# Substitutions in a nanobody against a type II/IV secretion system protein

The starting design is a 116-residue nanobody that sits against helices and neighboring loops of a type II/IV secretion system protein from Sulfobacillus thermosulfidooxidans. All structures and binding outcomes here are computed predictions, not experimental measurements.

Target sequence: MTTTVSLSMWDLVDQQILSAETAYRLVTHVRQHHRLLVTGSSGTGKTTLLRALLHESLMPDQSVVIVQPLNEWPSLPGARDLRITGPLTMSTLDLVQTISPDYVIIDHEGDGSEILHAVVHHPYPGLLMTWNTGIQRDPAILKAWDLVVRCSRDVHYRRTVEIIHDMAIDNL

Starting nanobody: QVQLVESGGGLVQPGGRLRLSCAASGFNVGRTNMQWYRQSPGTERELVAAILTFIDEPDYGDSVKGRFTISRDNAKTTVYLEMNSLKPEDTATYYCSAYYGGVQYWGRGTQVTVSS

Modelled complex:
């Protein structure tokens, strides 16, 4: 059986995209079904990071709903997954809440705060969402996320991952 | 080629103990999430224990906490399930499982029967 080979969290650590300690923090949050926002420009590895985190964290009996604008996510063998392809709308968010999966993936390229505010009205646990631009440091938006990371490239085009908000630490 | 081979099952009296082994090959056991599952006829497969990467503590099903211990020996590429204080309700086929390369692999299972 041929499967889509994606980079593991250990691959990302070995490539020095993030430290083992940062990987530990990320995986711990995801396994606790916390809410993660991954920010950064196109080509900085946001989707790669989400796939690695899900691969590392997902157990065989868990369900995943993937909301994507185009059908780009590979199959997730060993898990129950459901794909919703198309624009992200309030009725899509309501449907996902009704399905009540163990994880929700929103691999989205939105450009306005309306979608981030919509996520506040749908506080599912286990949400992993991408965002192509930086987020405002608005406390109301930050409260919606247990963890916010930034994917970027340095001057040598090497990918990096940085935690910029961690509710377990920052709200103590 | 990924292989998972369970052994150590058998017939034991209530209150007894068994040690299951899962010999693994084709991947790095120390960098892979490994689990034990069990299934009785007419029931769904249930998680018994998991030994995970990036987390120090194993995870256990509620019905086995305090009685079962999962461990791993990277040098022998083997995962163990130490089962103590066995009860008739622990009777099941026990499966070793590994999630590797986006694929969930399963062994063929080993039978544990707890009966007087």
């Amino acid at each position: 059986m041929t499967t889509t080979v994606s980079l593991s969290m250990w691959d990302l650590v070995d490539q020095q995209i993030l430290s083992a300690e940062t990987a530990y923090r990320l995986v711990t949050h995801v396994r606790q079904h916390h809410r993660l926002l991954v920010t950064g420009s196109s080509g900085t590895g946001k989707t790669t990071l989400l796939r690695a985190l899900l691969h590392e964290s997902l157990m065989p009996d868990q369900s995943v709903v993937i909301v994507q604008p185009l059908n780009e996510w590979p199959s997730l063998p060993g898990a129950r997954d459901l794909r919703i392809t198309g624009p992200l709308t309030m009725s899509t968010l309501d449907l996902v809440q009704t399905i009540s999966p163990d994880y929700v993936i929103i691999d989205h390229e939105g450009d306005g705060s309306e979608i981030l505010h919509a996520v506040v009205h749908h506080p599912y646990p286990g949400l992993l969402m991408t965002w192509n631009t930086g987020i405002q440091r608005d406390p109301a938006i930050l409260k919606a996320w247990d963890l916010v990371v930034r994917c970027s490239r340095d001057v040598h085009y090497r990918r990096t991952v940085e935690i910029i908000h961690d509710m377990a630490i920052d709200n103590l | 080629q990924v292989q998972l081979v369970e052994s150590g099952g058998g017939l034991v009296q209530p209150g007894g103990r068994l040690r299951l082994s899962c010999a693994a090959s084709g991947f790095n056991v120390g960098r892979t999430n490994m689990q034990w599952y069990r299934q009785s006829p007419g029931t769904e497969r249930e998680l018994v224990a998991a030994i995970l990467t990036f987390i120090d503590e194993p995870d256990y099903g509620d019905s086995v906490k305090g009685r079962f211990t999962i461990s791993r020996d990277n040098a022998k590429t083997t995962v163990y399930l130490e089962m103590n204080s066995l009860k008739p309700e622990d009777t099941a086929t026990y499966y070793c499982s590994a999630y590797y390369g986006g694929v969930q692999y399963w062994g063929r299972g080993t039978q544990v029967t707890v009966s007087s």

Numbering is sequential along each chain, and both chains have an Arg31. Of the nanobody's three binding loops, CDR1 reaches target Trp10 and Asp14, CDR2 sets Phe54 into a largely hydrophobic patch, and CDR3 meets target His55. The framework touches target Met59 and Pro60.

## Candidate 1: tyrosine in place of Thr53, leucine in place of Phe54

In CDR2, Thr53 hydrogen-bonds to target Arg31 and Glu56, while Phe54 contacts target Met9, Trp10, Ala23, Tyr24, Val27 and Glu56. What happens when the first grows and the second shrinks?

Result: The pair is computed to be strongly unfavorable, with no reliable binding pose. Tyrosine may crowd position 53, though neither substitution is tested alone.

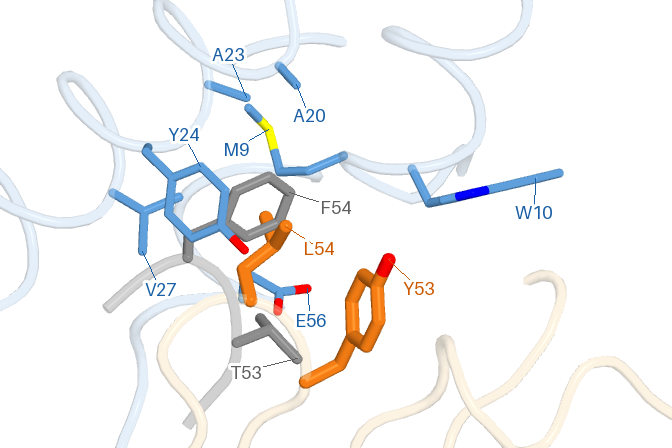
Tyr53 and Leu54 near target Trp10, Tyr24 and Glu56, with old side chains gray, new ones orange and target residues blue. The close-ups each come from a single predicted structure, whose polar contacts are dashed; only those that persist from model to model count as bonds in the text.

## Candidate 2: phenylalanine in place of Arg31, tryptophan in place of Phe54, glutamate in place of Gly102

Binder Arg31 lies against target Trp10 and forms a salt bridge with Asp14. Phe54 occupies the hydrophobic patch, and the Gly102 backbone bonds to target His55. How does changing all three loops fare?

Result: Strongly unfavorable is the computed outcome, and the nanobody's placement is uncertain. A lost charge pair and added bulk are both plausible causes.

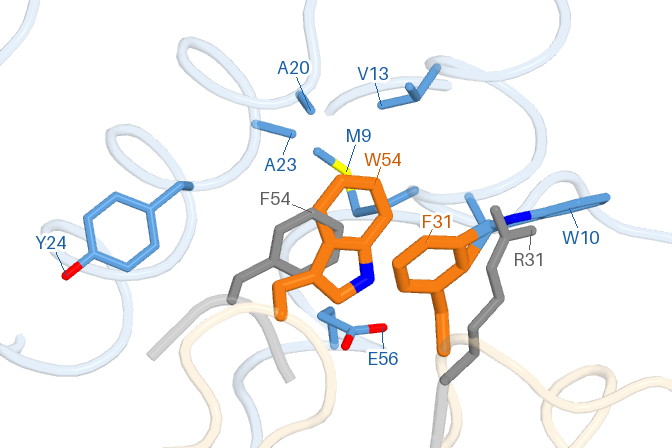
Binder Phe31 and Trp54 with target Met9, Trp10 and Tyr24.

## Candidate 3: tyrosine in place of Leu52, prolines in place of Ile55 and Asp56

Leu52 and Ile55 both touch target Arg31, while Asp56 has no stable partner. Does a more aromatic, stiffer CDR2 matter?

Result: The set is computed to be about neutral and is not kept. Tyr52 reaches target Met59 as well as Arg31, and the Phe54 backbone gains a bond to that arginine, but Pro55 only grazes the target. Gains and losses may cancel.

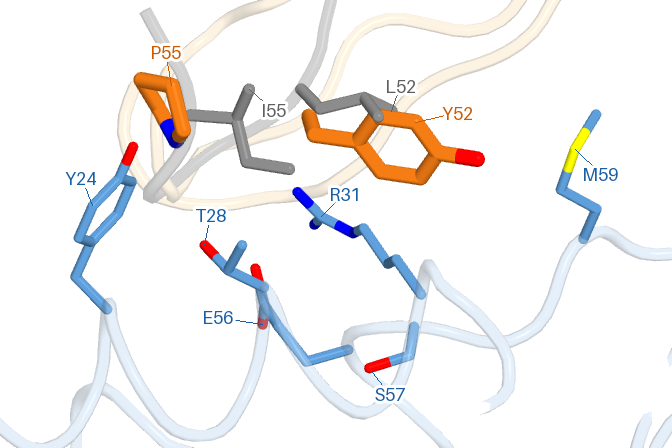
Tyr52 and Pro55 with target Tyr24, Arg31 and Met59.

## Candidate 4: arginine in place of Phe54, histidine in place of Tyr99, serine in place of Val103

Phe54 fills the hydrophobic patch. In CDR3, Tyr99 rests on target His55 and Val103 brushes target Pro77. What do more polar side chains do here?

Result: They are computed to be strongly unfavorable, leaving no dependable pose. Burying arginine's charge among nonpolar groups is one likely cost.

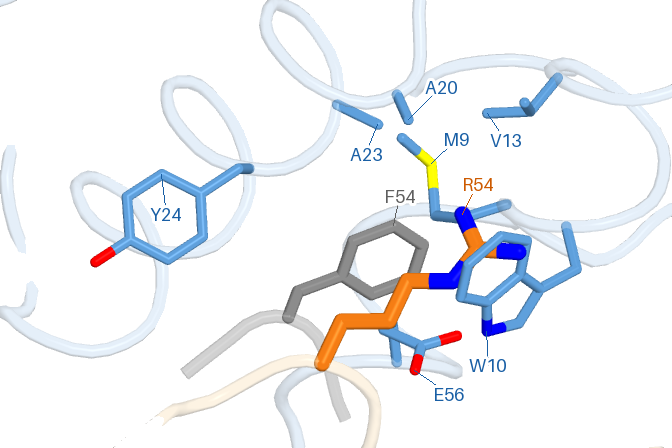
Arg54, overlaid on the earlier pose, among target Met9, Trp10 and Tyr24.

## Candidate 5: isoleucine in place of Thr53, lysine in place of Tyr100, asparagine in place of Gly101

Thr53 bonds to target Arg31 and Glu56. Tyr100 skims target His55, to which the Gly101 backbone bonds. What follows from altering both regions?

Result: This candidate is computed to be strongly unfavorable and cannot be placed with confidence. Isoleucine may be too bulky, or CDR3 may need glycine's flexibility.

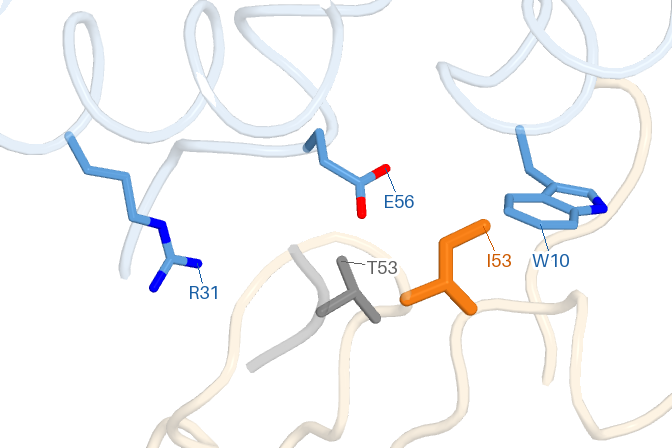
Ile53 beside target Trp10, Arg31 and Glu56.

## Candidate 6: valine in place of Ile55

Ile55 in CDR2 leans on target Arg31. Does removing one carbon make a difference?

Result: The substitution is computed to be favorable, and this becomes the running best. Val55 only lightly touches target Tyr24, Thr28 and Arg31, so the contacts do not explain the gain.

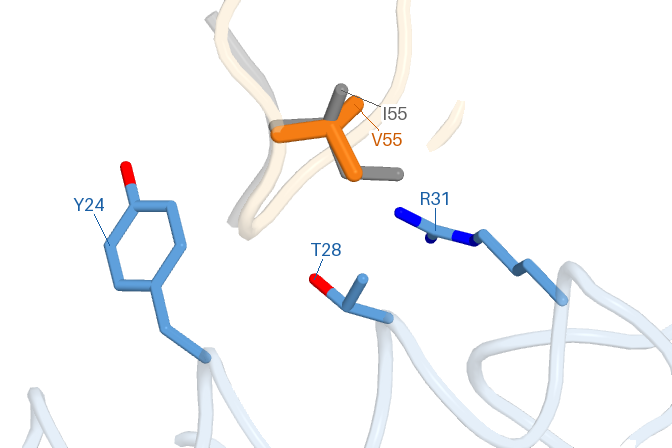
Val55 near target Tyr24, Thr28 and Arg31.

## Candidate 7: phenylalanine in place of Leu52, leucine in place of Phe54, lysine in place of Tyr99

Leu52 meets target Arg31, Phe54 the hydrophobic patch, and Tyr99 target His55. What comes of moving the ring within CDR2 and adding a charge to CDR3?

Result: Computed to be favorable, all three join Val55 in the running best. Phe52 stays against target Arg31, and Leu54 touches target Met9, Trp10 and Ala23. Lys99 hydrogen-bonds to the backbone of target His55 and Leu58. Nearby, Val55 settles against target Tyr24, and Thr53 trades its bond to target Glu56 for one to Trp10.

Lysine's amine suits backbone carbonyls and leucine keeps the patch nonpolar, which may explain the shared gain. Leucine's presence here also casts suspicion on Tyr53 in candidate 1.

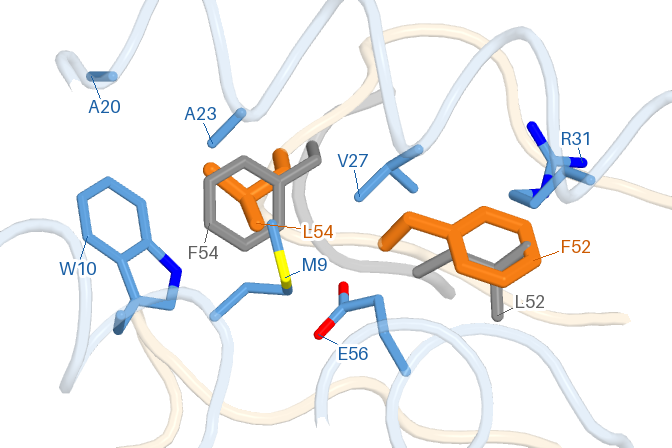
Phe52 and Leu54 with target Trp10, Ala23 and Arg31.

## Candidate 8: tryptophan in place of Arg31, alanine in place of Gly102

Binder Arg31 engages target Trp10 and Asp14, and Gly102 bonds to target His55 in the starting pose. How do two larger, uncharged residues compare?

Result: Together they are computed to be strongly unfavorable, without a trustworthy pose. Tryptophan cannot form the salt bridge, which probably contributes.

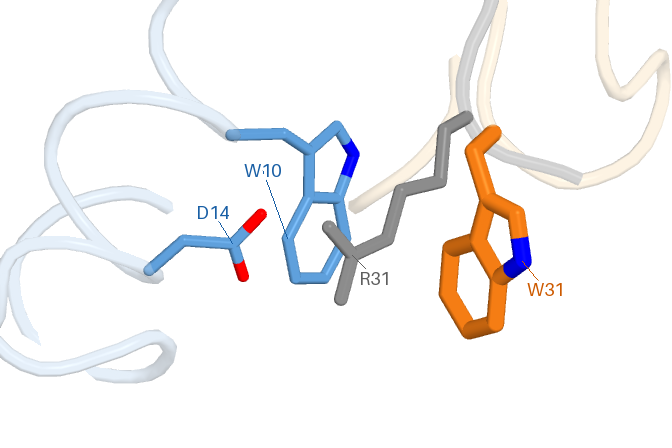
Binder Trp31, overlaid on the earlier pose, by target Trp10 and Asp14.

## Candidate 9: phenylalanine in place of Val29, alanine in place of Thr53

Val29 in CDR1 has no lasting target contact, and Thr53 now bonds to target Trp10. What if one gains a ring and the other loses its hydroxyl?

Result: The pair is computed to be favorable and enters the running best. Phe29 has no steady contact either, and Ala53 just brushes target Trp10, but the pose shifts. Binder Arg31 gains a backbone bond to target Trp10, Gln35 and Leu47 take over from Tyr37 against target Pro60, and Asn33 loses a bond to target Glu56. A smaller residue 53 may let the nanobody resettle, though Phe29 could also act indirectly.

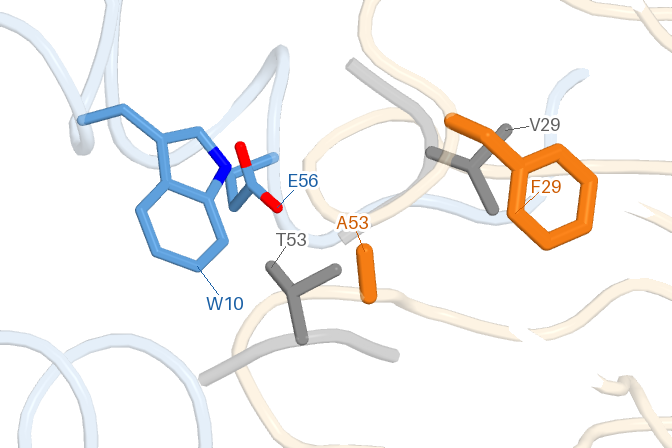
Phe29 and Ala53 with target Trp10 and Glu56.

## Candidate 10: aspartate in place of Glu57

Glu57 in CDR2 forms a salt bridge with target Arg31. What does the same charge do on a shorter side chain?

Result: This single substitution is computed to be strongly unfavorable. Asp57 makes a backbone hydrogen bond to that arginine instead of the salt bridge, and Leu47 loses target Pro60 and Asp61. The charge pair apparently needs glutamate's reach.

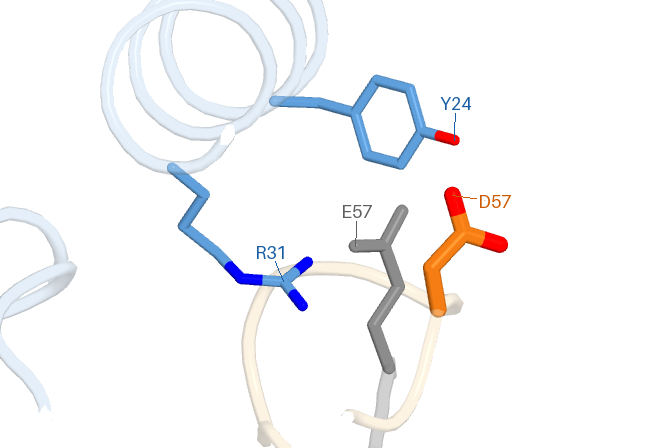
Asp57 near target Tyr24 and Arg31.

## Candidate 11: threonine in place of Arg31, tyrosine in place of Phe52

Binder Arg31 holds target Trp10 and Asp14, while Phe52 now contacts target Arg31, Ser57, Leu58 and Met59. How do hydroxyl-bearing residues fare at these sites?

Result: The computed effect is strongly unfavorable, and no clear pose emerges. Tyr52 is tolerated in candidate 3, so the lost salt bridge is the likelier cause.

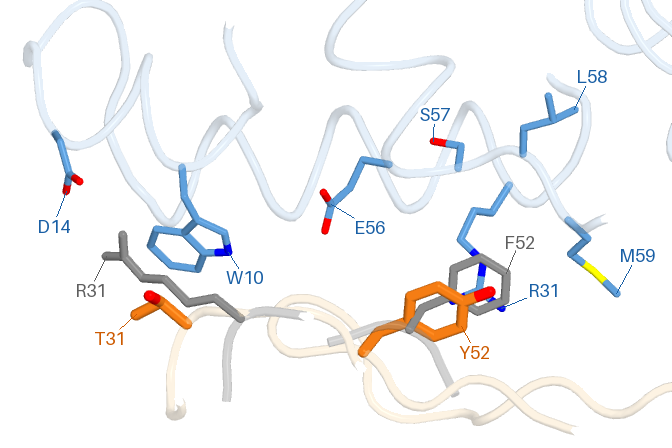
Binder Thr31 and Tyr52 with target Trp10, Asp14, Arg31 and Met59.

## Candidate 12: phenylalanine in place of Leu54, proline in place of Val55

Leu54 now contacts target Trp10, Ala23, Tyr24, Val27 and Glu56, sharing Tyr24 and Val27 with binder Val55. What happens when the original ring returns beside a proline?

Result: The combination is computed to be strongly unfavorable, with no convincing placement. Both residues are tolerated in candidate 3, so the shifted pose may leave less room for bulk or rigidity.

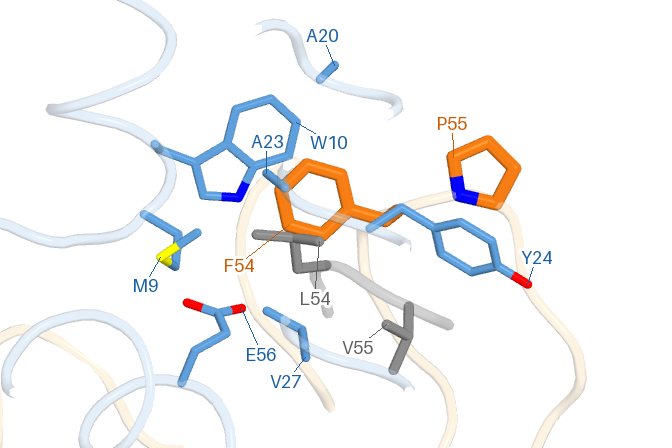
Phe54 and Pro55 by target Trp10, Tyr24 and Val27.

## Candidate 13: tyrosine in place of Phe52, phenylalanine in place of Leu54, proline in place of Val55

Phe52 touches target Arg31 and Ser57 through Met59, while Leu54 and Val55 cover the hydrophobic patch. Does a hydroxyl at 52 alter the previous pair's effect?

Result: This set too is computed to be strongly unfavorable and lacks a reliable pose. The shared Phe54 and Pro55 are the probable cause.

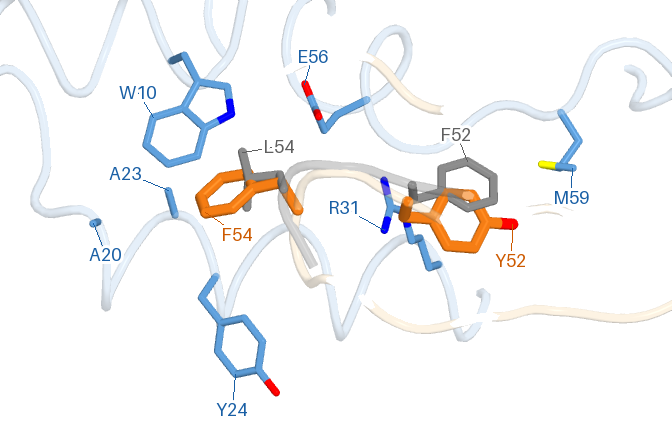
Tyr52 and Phe54 with target Trp10, Tyr24, Arg31 and Met59.

## Candidate 14: asparagine in place of Gly30

Gly30 in CDR1 makes glancing contact with target Trp10. What does adding a polar side chain do?

Result: The computed outcome is essentially unchanged, and glycine stays. Asn30 also only grazes target Trp10, suggesting a peripheral position.

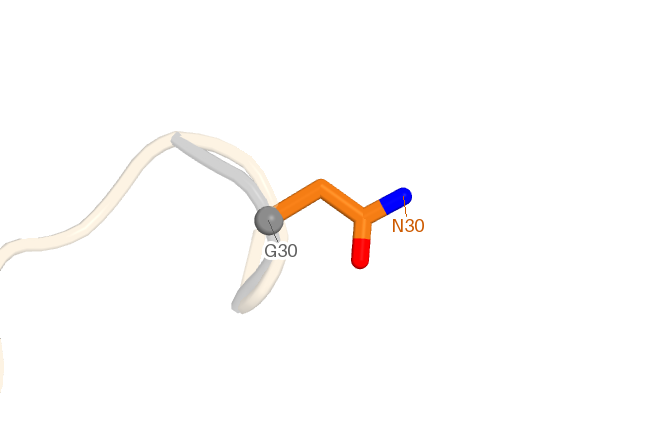
Asn30 in place of glycine, with no target residue near enough to draw.

## Candidate 15: leucine in place of Phe52, phenylalanine in place of Leu54, proline in place of Val55

Phe52 lies against target Arg31 and Met59, and Leu54 and Val55 against target Tyr24 and Val27. How do the starting residues at 52 and 54 behave alongside proline?

Result: The trio is computed to be strongly unfavorable, its pose unresolved. With three different residues at 52 giving this outcome, the trouble probably lies with Phe54, Pro55 or both.

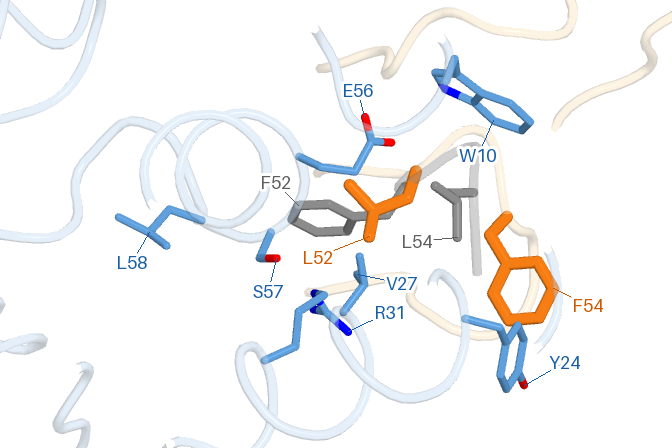
Leu52 and Phe54, overlaid on the earlier pose, with target Trp10, Tyr24 and Arg31.

## Candidate 16: arginine in place of Ala50, histidine in place of Leu54

In CDR2, Ala50 touches target Met59 and Leu54 sits in the hydrophobic patch. What is the effect of polar replacements?

Result: They are computed to be strongly unfavorable, and no dependable complex is predicted. Arginine may crowd target Met59, and histidine may be too polar for the patch.

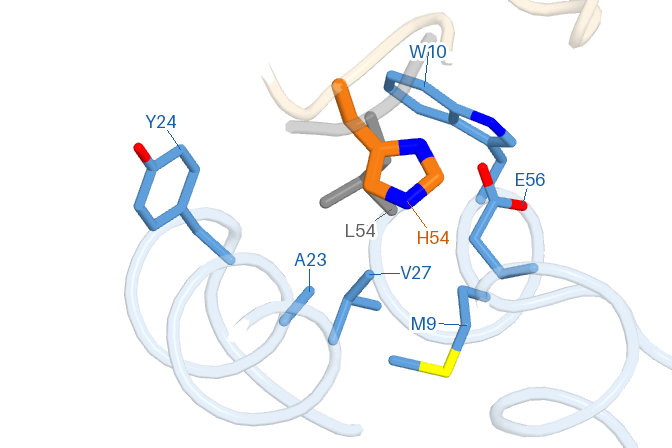
His54, overlaid on the earlier pose, among target Trp10, Tyr24 and Val27.

## The final design and what this target wants

Candidate 9 is the overall best, carrying Phe29, Phe52, Ala53, Leu54, Val55 and Lys99. It is computed to be far more favorable than the start, with moderate confidence in the predicted interface.

Final nanobody: QVQLVESGGGLVQPGGRLRLSCAASGFNFGRTNMQWYRQSPGTERELVAAIFALVDEPDYGDSVKGRFTISRDNAKTTVYLEMNSLKPEDTATYYCSAKYGGVQYWGRGTQVTVSS

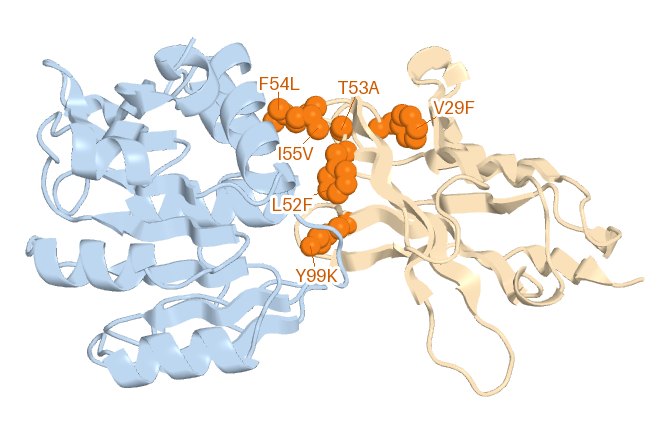
The final complex, with the target pale blue, the binder pale orange and side chains that differ from the start as orange spheres.

The predictions favor a hydrophobic CDR2 flanked by charge pairs. Leu54 and Val55 supply modest nonpolar side chains for the patch around target Trp10, Tyr24 and Val27, next to a small residue at 53. Leu47, Ala50 and Phe52 gather around target Met59. Binder Arg31 pairs with target Asp14, Glu57 and Asp59 pair with target Arg31, and Lys99 meets target His55 and the Pro77 backbone.

Single substitutions support valine over isoleucine at binder position 55 and glutamate over aspartate at 57. Less certainly, because the evidence comes from combinations, the predictions disfavor replacing binder Arg31, enlarging residue 53, putting polar or oversized groups at 50 or 54, replacing Gly101 or Gly102, and pairing Phe54 with Pro55 in the final design.